# Editing a minibinder against a DUF306 domain-containing protein

The target is a DUF306 domain-containing protein from unclassified Devosia.

Target sequence: MSLRSLPLVCLLAIATASPAFAGGSLLYGNWALEELRDGVVTPGVRTTLQVEPDGRASGSGGCNSFGGGVTINDNALQFTDIAWTEMACEPATMAQEASFFAVLAATVKFHAEPGVLVLIDSAGSKLATLRAL

Starting binder sequence: NEMEKKLKKIIKFYLKRAEKYLKEKIEEIQPSDEEIERLKKLRKDTKENIDKDPIEAFEIMIEFYELKAELIEKAKEEAEKNQ

Structure prediction before any mutation:
């Protein structure tokens, strides 16, 4: 009787400690671009990112859809083999899209909170802020 | 480095799209000689920097897109004034 109680208490303690670093699980989901460090987010231009637990990344840059892979290890994050469709839209839309794809290229880390995703460059600077959809 | 390779791919694609779009739209709008020369310089400077400083090339390319957006907005405003 007491042996079962001791293992259960230890498992509960381990479980509660584990959720404190579950930042990677907060990464998975659907995100909308809110802010760019080095660019303009134009009203009415919707840039989105979906990150799946199986290592897929996809979404819309604003004009073109895109897809590829992502590698995740703790707070390290790298987008891989990103390819996009070849549609043409208005210049402001294309600029936001190109800026977002440059953010994906420069991302090496992330910070995630409920509803907020921050992509971070190699210097530790924020590249972009995204909101959960 | 790997980031710079990815950035060059982005620049090559979007600069080519910008050149095509410019030919199809700006000829209809008839930008001033000064505006044409600025567009040509931004395109040239993007191409000249793509290998030696891809970050700088990308920034210049975004300026190229922003100028195109301004010219289109100006043409829309001029069209509305002629109503």
């Amino acid at each position: 009787m007491s042996l079962r109680s001791l293992p259960l208490v230890c498992l509960l303690a381990i479980a509660t400690a584990s959720p404190a670093f579950a930042g990677g699980s907060l990464l998975y989901g659907n995100w909308a671009l809110e802010e760019l460090r080095d660019g303009v987010v134009t009203p009415g231009v919707r840039t989105t990112l979906q990150v799946e637990p199986d290592g897929r990344a996809s979404g819309s840059g604003g004009c073109n859809s895109f897809g590829g892979g992502v590698t995740i290890n703790d707070n390290a994050l790298q987008f891989t083999d990103i390819a996009w469709t070849e549609m043409a839209c208005e210049p402001a839309t294309m600029a936001q899209e190109a800026s977002f794809f440059a953010v994906l290229a420069a991302t090496v880390k992330f910070h995630a909170e409920p509803g907020v995703l921050v992509l971070i460059d190699s210097a530790g600077s924020k590249l972009a802020t995204l909101r959960a959809l | 480095n790997e980031m710079e390779k990815k950035l060059k791919k982005i620049i090559k694609f979007y600069l080519k799209r910008a050149e095509k779009y410019l030919k199809e739209k700006i000829e209809e709008i008839q930008p001033s000689d000064e505006e044409i020369e600025r567009l040509k310089k931004l395109r040239k400077d993007t191409k000249e920097n793509i290998d030696k400083d891809p970050i700088e090339a990308f920034e210049i390319m975004i300026e190229f897109y922003e100028l195109k957006a301004e010219l289109i907005e100006k043409a829309k405003e001029e069209a509305e004034k002629n109503q």

Every structure and binding change described here is a computational prediction, not an experimental observation.

## 1. Y14R

Up, down or flat: where does binding go after Y14R?

Prediction: Down, sharply. In the parent, Tyr14 on the binder's first helix lies against the target's Trp84, Met94, Glu97, Ala98 and Phe101, and hydrogen-bonds to Glu97. The mutant cannot be placed reliably on the target. Arginine could in principle pair with Glu97, but a flexible, charged chain probably suits this largely nonpolar site poorly.

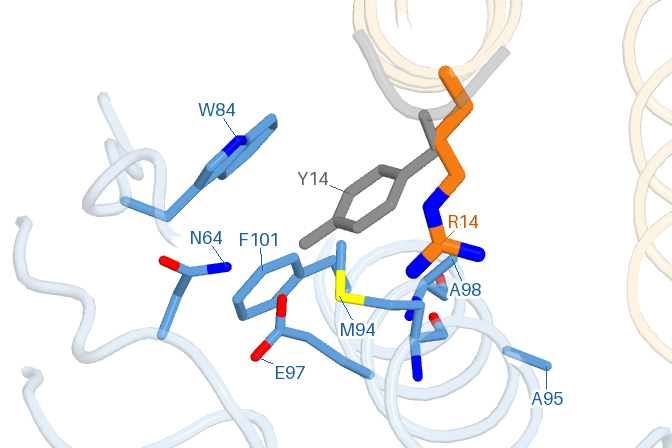
Y14R overlaid on the parent's pose near Trp84, Met94, Glu97 and Phe101, with the old side chain gray, the new one orange and target residues blue. The close-ups each come from a single predicted structure, whose polar contacts are dashed; the text goes by what most predictions agree on, which may be fewer bonds.

## 2. K76R

Is binding to the target preserved in the K76R mutant?

Prediction: Preserved and improved. Lys76, on the binder's third helix, makes no lasting contact, whereas Arg76 forms a salt bridge with Glu90 in a target loop. Both are positive, so arginine's reach and broad guanidinium group probably make the difference. The binder's Ile72 loses its contact with Pro91, but this mutant becomes the parent.

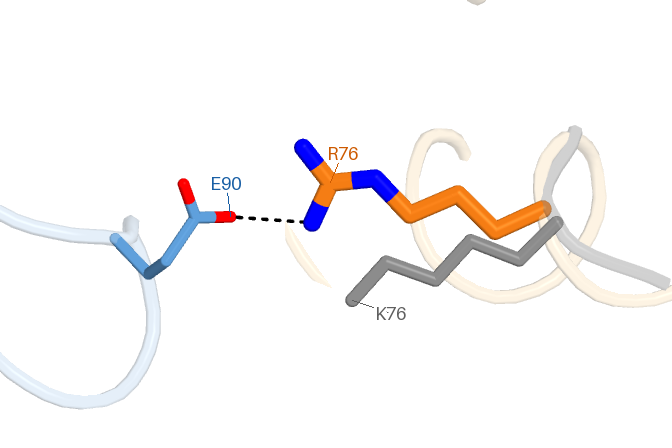
K76R beside the target's Glu90.

## 3. F58H

Does F58H give this binder better affinity than the parent has?

Prediction: No, about equal affinity. Phe58, on the third helix, covers Ala98, Ser99 and Ala102 of the target's helical surface. Histidine keeps the Ala102 contact and hydrogen-bonds to the backbone of Ala98, seemingly an even trade of packing for polar bonding. The parent stays.

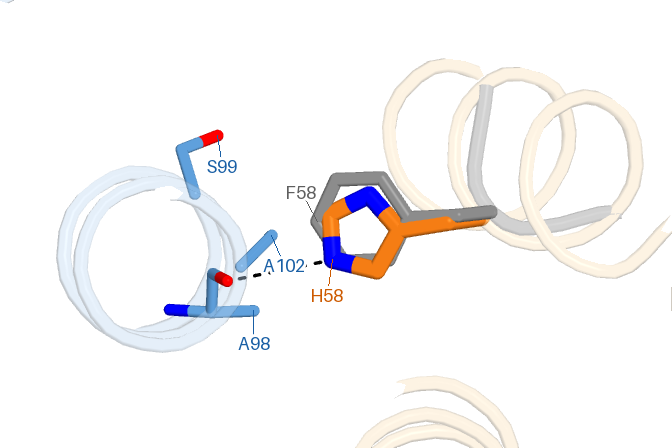
F58H with the target's Ala98, Ser99 and Ala102.

## 4. K6N+Y21R+I72L

Does K6N+Y21R+I72L raise, lower or preserve binding?

Prediction: It lowers it greatly. The binder's Lys6 hydrogen-bonds to the backbone of the target's Phe79 and rests against Ala105; the shorter asparagine only grazes Ala105. Tyr21 hydrogen-bonds to Glu90 and touches Pro91, while arginine lies against Ala88 instead. Leu72 gains Pro91, and the binder's Arg17 swaps Met94 for a salt bridge with Glu86. The lost hydrogen bonds may matter, but no single edit can be blamed.

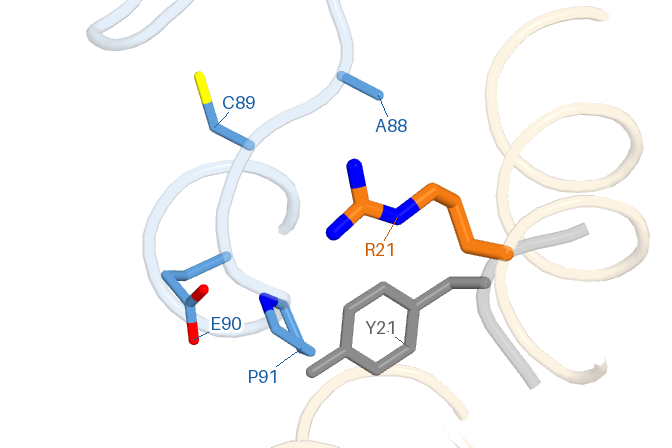
Y21R beside the target's Ala88, Glu90 and Pro91.

## 5. F13D+M61R+A69V

Is the F13D+M61R+A69V mutant an improvement over the parent?

Prediction: No, it is a long step backward, with no trustworthy placement on the target. In the parent, Phe13 lies against the target's Trp84 and Glu86, Met61 skims Ala98, and Ala69 touches Ala92. Aspartate removes a ring and may repel Glu86, arginine brings charge near nonpolar surface, and valine may crowd its neighbours. Any of these could contribute.

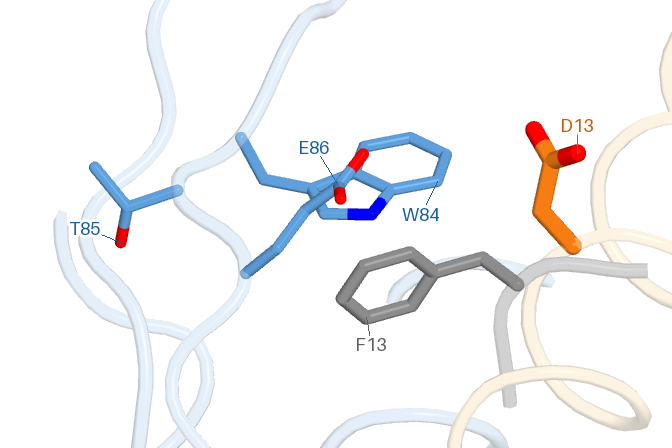
F13D next to the target's Trp84, Thr85 and Glu86.

## 6. F13M

After F13M, is binding up, down or flat?

Prediction: Far down. Methionine touches the same target residues as phenylalanine, Trp84 and Glu86. Nearby, however, the binder's Lys9 loses its hydrogen bond to the Ile82 backbone, and Tyr14 loses Trp84 and some of its contact with Glu97. Added contacts with Pro91 do not compensate. The rigid ring may help seat the first helix in a way a flexible chain cannot.

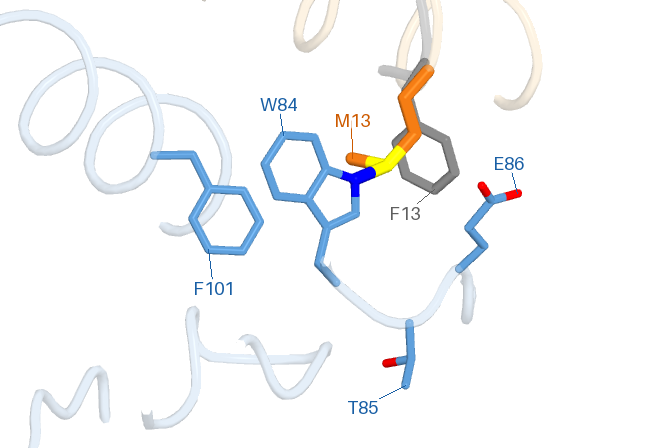
F13M with the target's Trp84, Glu86 and Phe101.

## 7. Y21W

Does the Y21W mutant keep its binding to the target?

Prediction: Yes, it is essentially preserved. Tryptophan gives up Tyr21's hydrogen bond to the target's Glu90 and finds no consistent partner. The binder's Ala69 and Ile72 pick up Pro91, while Tyr14, Arg17 and Tyr65 shed some packing. The Tyr21 hydrogen bond therefore appears dispensable, which argues against its loss alone explaining mutant 4. The parent is kept.

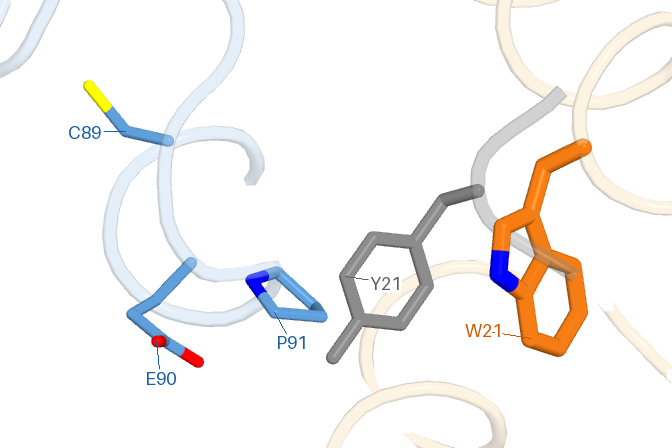
Y21W near the target's Cys89, Glu90 and Pro91.

## 8. I10Y

Would I10Y give better affinity than the parent has?

Prediction: No, much poorer affinity, and the complex is no longer modelled convincingly. Ile10, on the first helix, nestles among the target's Trp84, Ala98 and Phe101. That space suits a compact nonpolar side chain, and tyrosine's ring and hydroxyl are probably too much to bury there.

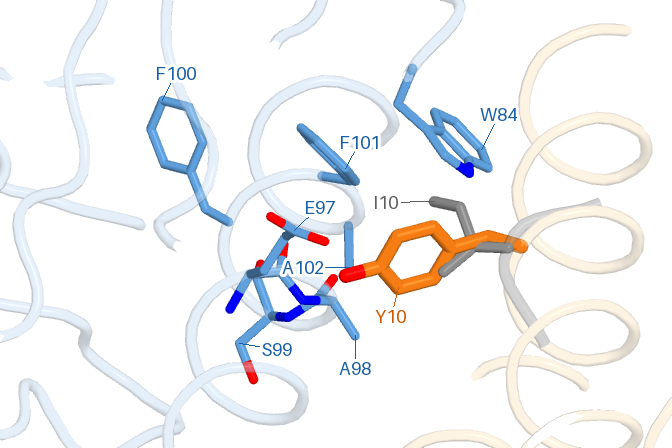
I10Y overlaid on the parent's pose among the target's Trp84, Ala98 and Phe101.

## 9. R76M

Will R76M raise, lower or preserve binding?

Prediction: It lowers it substantially. Methionine is long but uncharged, so the salt bridge to the target's Glu90 disappears and nothing replaces it at this position. New contacts from the binder's Ile10 to Ala102 and Ile72 to Pro91 do not rescue it. Together with mutant 2, this suggests that the salt bridge is what makes Arg76 valuable.

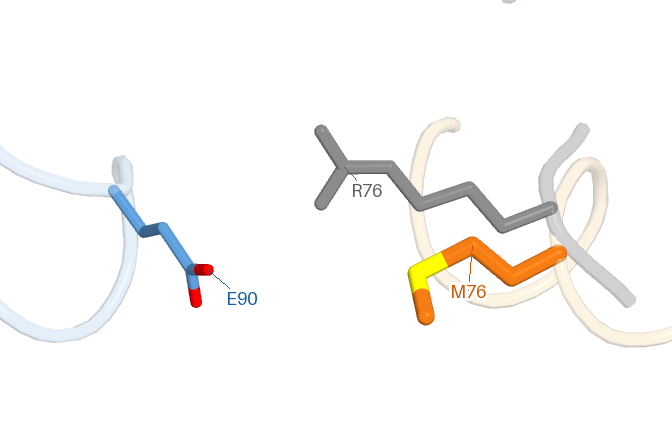
R76M beside the target's Glu90.

## 10. E66Q

Does the E66Q mutant improve on the parent?

Prediction: No, it is on par. Neither glutamate nor glutamine at this third-helix position engages the target consistently, so the negative charge seems to matter little. The edit is not carried forward.

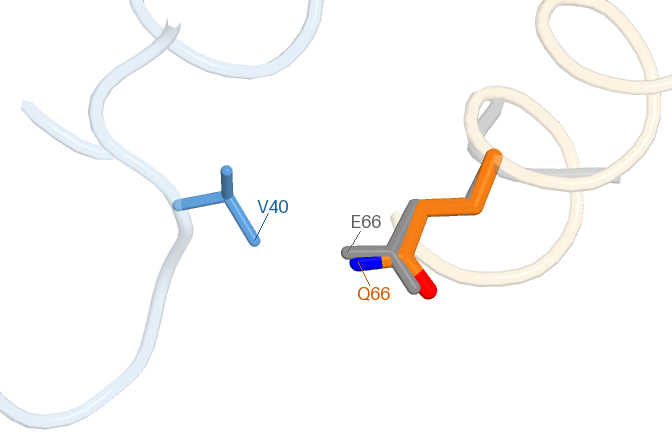
E66Q with the target's Val40.

## 11. I10Q+Y65M+K68Y

Up, down or flat: what follows I10Q+Y65M+K68Y?

Prediction: Down, by a wide margin. The binder's Gln10 keeps the target's Trp84 but loses Ala98 and Phe101. Met65 retains Met94 and Ala95 but loses Pro91, which Tyr68 touches just as lysine does. Lys9 also lets go of Ile82 and Trp84, and Tyr14 of Trp84. A polar amide in Ile10's nonpolar site is a plausible cause, though the edits are not separated.

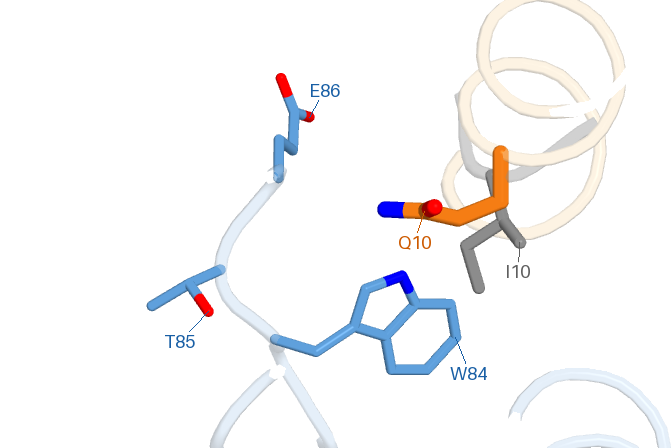
I10Q near the target's Trp84, Thr85 and Glu86, with the parent overlaid on the mutant's pose.

## 12. Y14V+R17F+K68R

Is binding preserved in the Y14V+R17F+K68R mutant?

Prediction: No, it is greatly reduced, and no dependable bound structure emerges. Valine is too short to span Tyr14's site and cannot hydrogen-bond to the target's Glu97. The other edits alter Arg17, which lies against Met94, and Lys68, which lies against Pro91. Losing the tyrosine fits mutant 1, but its share of the damage is unknown.

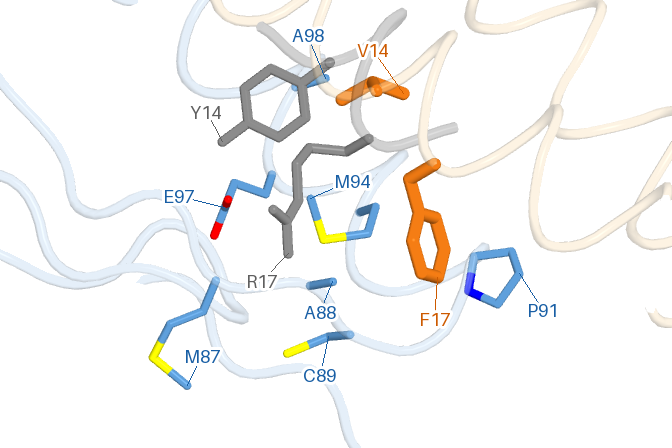
Y14V and R17F near the target's Met87, Met94, Glu97 and Ala98.

## 13. L7W+I10M+F58V

Does L7W+I10M+F58V bring better affinity than the parent's?

Prediction: No, far poorer affinity, with the binder's placement left uncertain. In the parent, Leu7 and Phe58 both meet the target's Ala102, and Ile10 sits by Ala98 and Phe101. All the replacements are hydrophobic, but tryptophan adds bulk, methionine loses branching and valine shortens the reach. Shape probably matters as much as hydrophobicity on this patch.

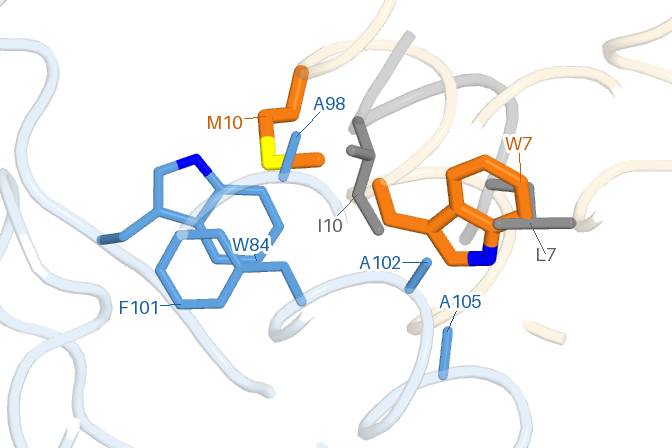
I10M and L7W with the target's Trp84, Phe101, Ala102 and Ala105.

## 14. K6L+Y14F+K68R

Is binding raised, lowered or preserved by K6L+Y14F+K68R?

Prediction: Lowered, and heavily. The binder's Leu6 touches the target's Trp84 and Ala105 but cannot hydrogen-bond to the Phe79 backbone. Phe14 keeps most of tyrosine's packing, yet loses Trp84 and the hydrogen bond to Glu97. Arg68 stays against Pro91. Nonpolar contact apparently does not replace these polar links, though we cannot tell which edit costs most.

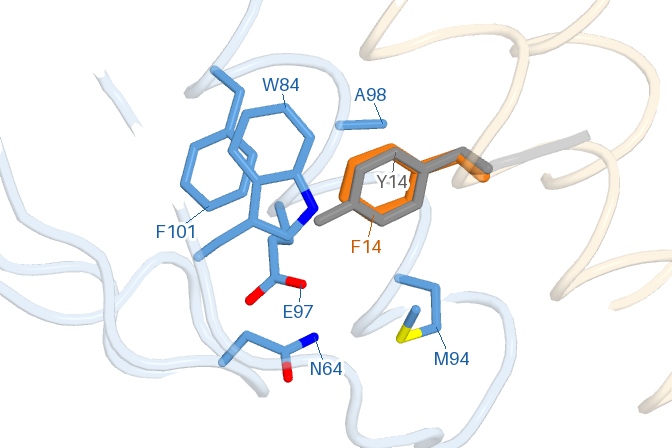
Y14F among the target's Trp84, Met94, Glu97 and Phe101.

## 15. E66G

Is the E66G mutant an advance on the parent?

Prediction: No, the two are level. Like glutamate and glutamine, glycine here has no regular contact with the target, so this side chain appears unnecessary for the interface. Glycine does tend to destabilize helices, a general reason for caution. The parent stands.

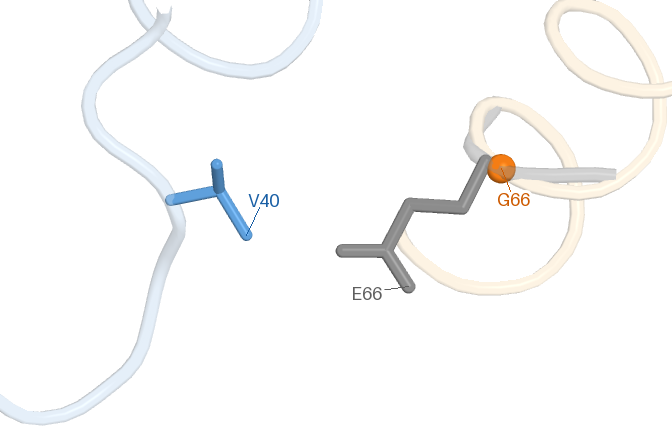
E66G with the target's Val40.

## 16. K9V

With K9V, does binding go up, go down or stay flat?

Prediction: It goes steeply down, and the mutant has no reliable bound position. Lys9, on the first helix, lays its chain against the target's Trp84 and hydrogen-bonds to the Ile82 backbone. Valine lacks both the length and the amino group, which probably deprives the helix of a hold on this loop.

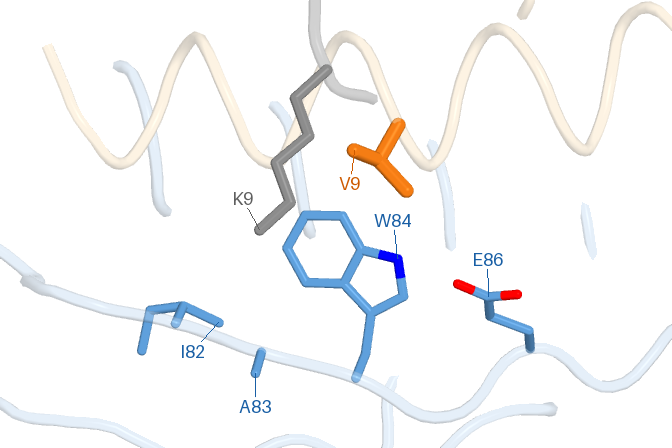
K9V beside the target's Ile82, Trp84 and Glu86.

## 17. K9I+F58I+I62Q

Does binding survive in the K9I+F58I+I62Q mutant?

Prediction: No, it is severely reduced, again without a credible complex. Isoleucine at binder position 9, like valine, cannot supply lysine's hydrogen bond. F58I removes the ring over the target's Ala98 and Ala102, and I62Q puts a polar group where isoleucine meets Ala95. Mutant 16 suggests that losing Lys9 could suffice, so we learn little about the other edits.

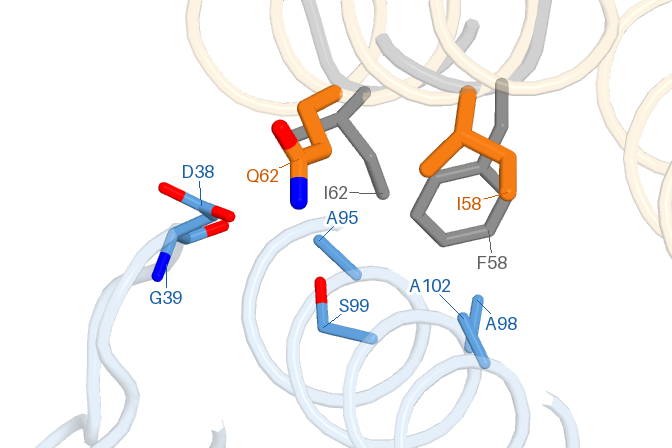
I62Q and F58I overlaid on the parent's pose near the target's Ala95, Ala98 and Ala102.

## 18. M3L+F58H+K68L

Does M3L+F58H+K68L give better affinity than the parent has?

Prediction: Yes, better affinity. Near the start of the first helix, Leu3 touches the target's Ala105 as well as methionine's partner, Ala106. His58 again hydrogen-bonds to the Ala98 backbone. Leu68 keeps lysine's contact with Pro91 without the charge, and the binder's Ala69 gains Pro91 too. Since F58H alone is neutral, the gain may come from either leucine or from the combination. This mutant becomes the parent.

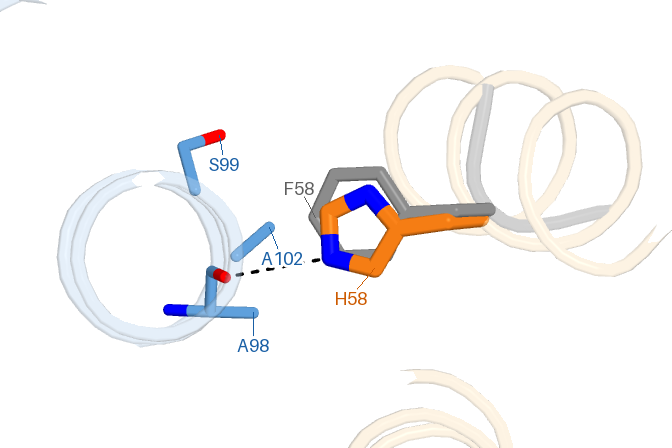
F58H with the target's Ala98, Ser99 and Ala102.

## 19. E2S

Does E2S raise binding, lower it or preserve it?

Prediction: It preserves it. The binder's Glu2 only brushes Gln78 on a target strand, and serine makes no persistent contact. There seems to be little to lose here, and the parent is retained.

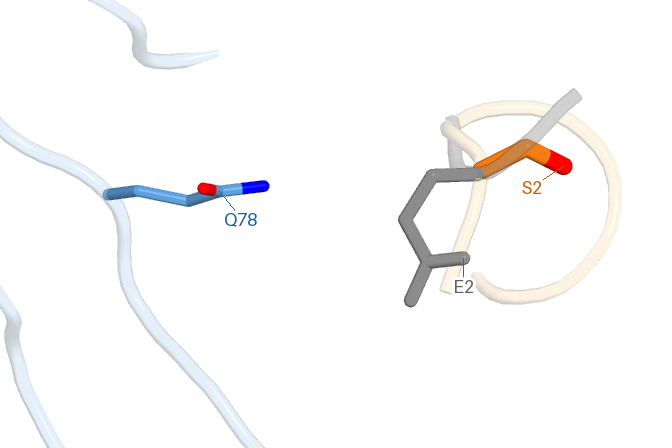
E2S near the target's Gln78.

## The final design

The best design overall is mutant 18, which carries M3L+F58H+K68L+K76R. It is predicted to bind far better than the starting binder, and its interface is modelled with confidence.

Final binder sequence: NELEKKLKKIIKFYLKRAEKYLKEKIEEIQPSDEEIERLKKLRKDTKENIDKDPIEAHEIMIEFYELLAELIEKAREEAEKNQ

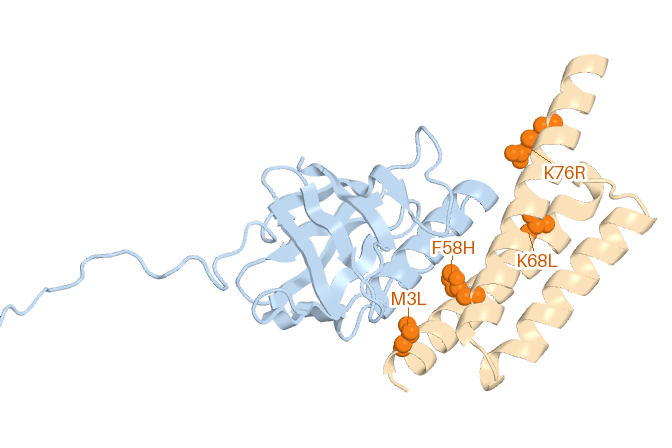
The final complex, with the target pale blue, the binder pale orange and side chains that differ from the start as orange spheres.

## What does this target want from a binder?

The predictions favor a closely fitted first helix against the target's Trp84 and the helical surface from Met94 to Phe101. On the binder, that means compact, nonpolar Ile10, aromatic Phe13, and Tyr14 with both its ring and its hydrogen bond to Glu97. They also favor long, hydrogen-bonding lysines at positions 6 and 9. The case for Lys6 rests on combined edits, and Lys9, though costly to replace earlier, is not among the final model's main contacts.

On the third helix, the clearest preference is for Arg76, paired with the target's Glu90. Position 58 accepts phenylalanine or histidine over Ala98 and Ala102. Leu3, Leu7, Ile62, Tyr65, Leu68 and Ala69 provide largely nonpolar cover for the target's alanines and Pro91, while Arg17 reaches Met94 and the Glu86 backbone; none of these is tested alone. Positions 2, 21 and 66 tolerate the single edits tried.

The predictions argue against extra bulk or polarity at position 10, giving up the rings at 13 and 14, short hydrophobic replacements for Lys9, and losing the salt bridge from position 76.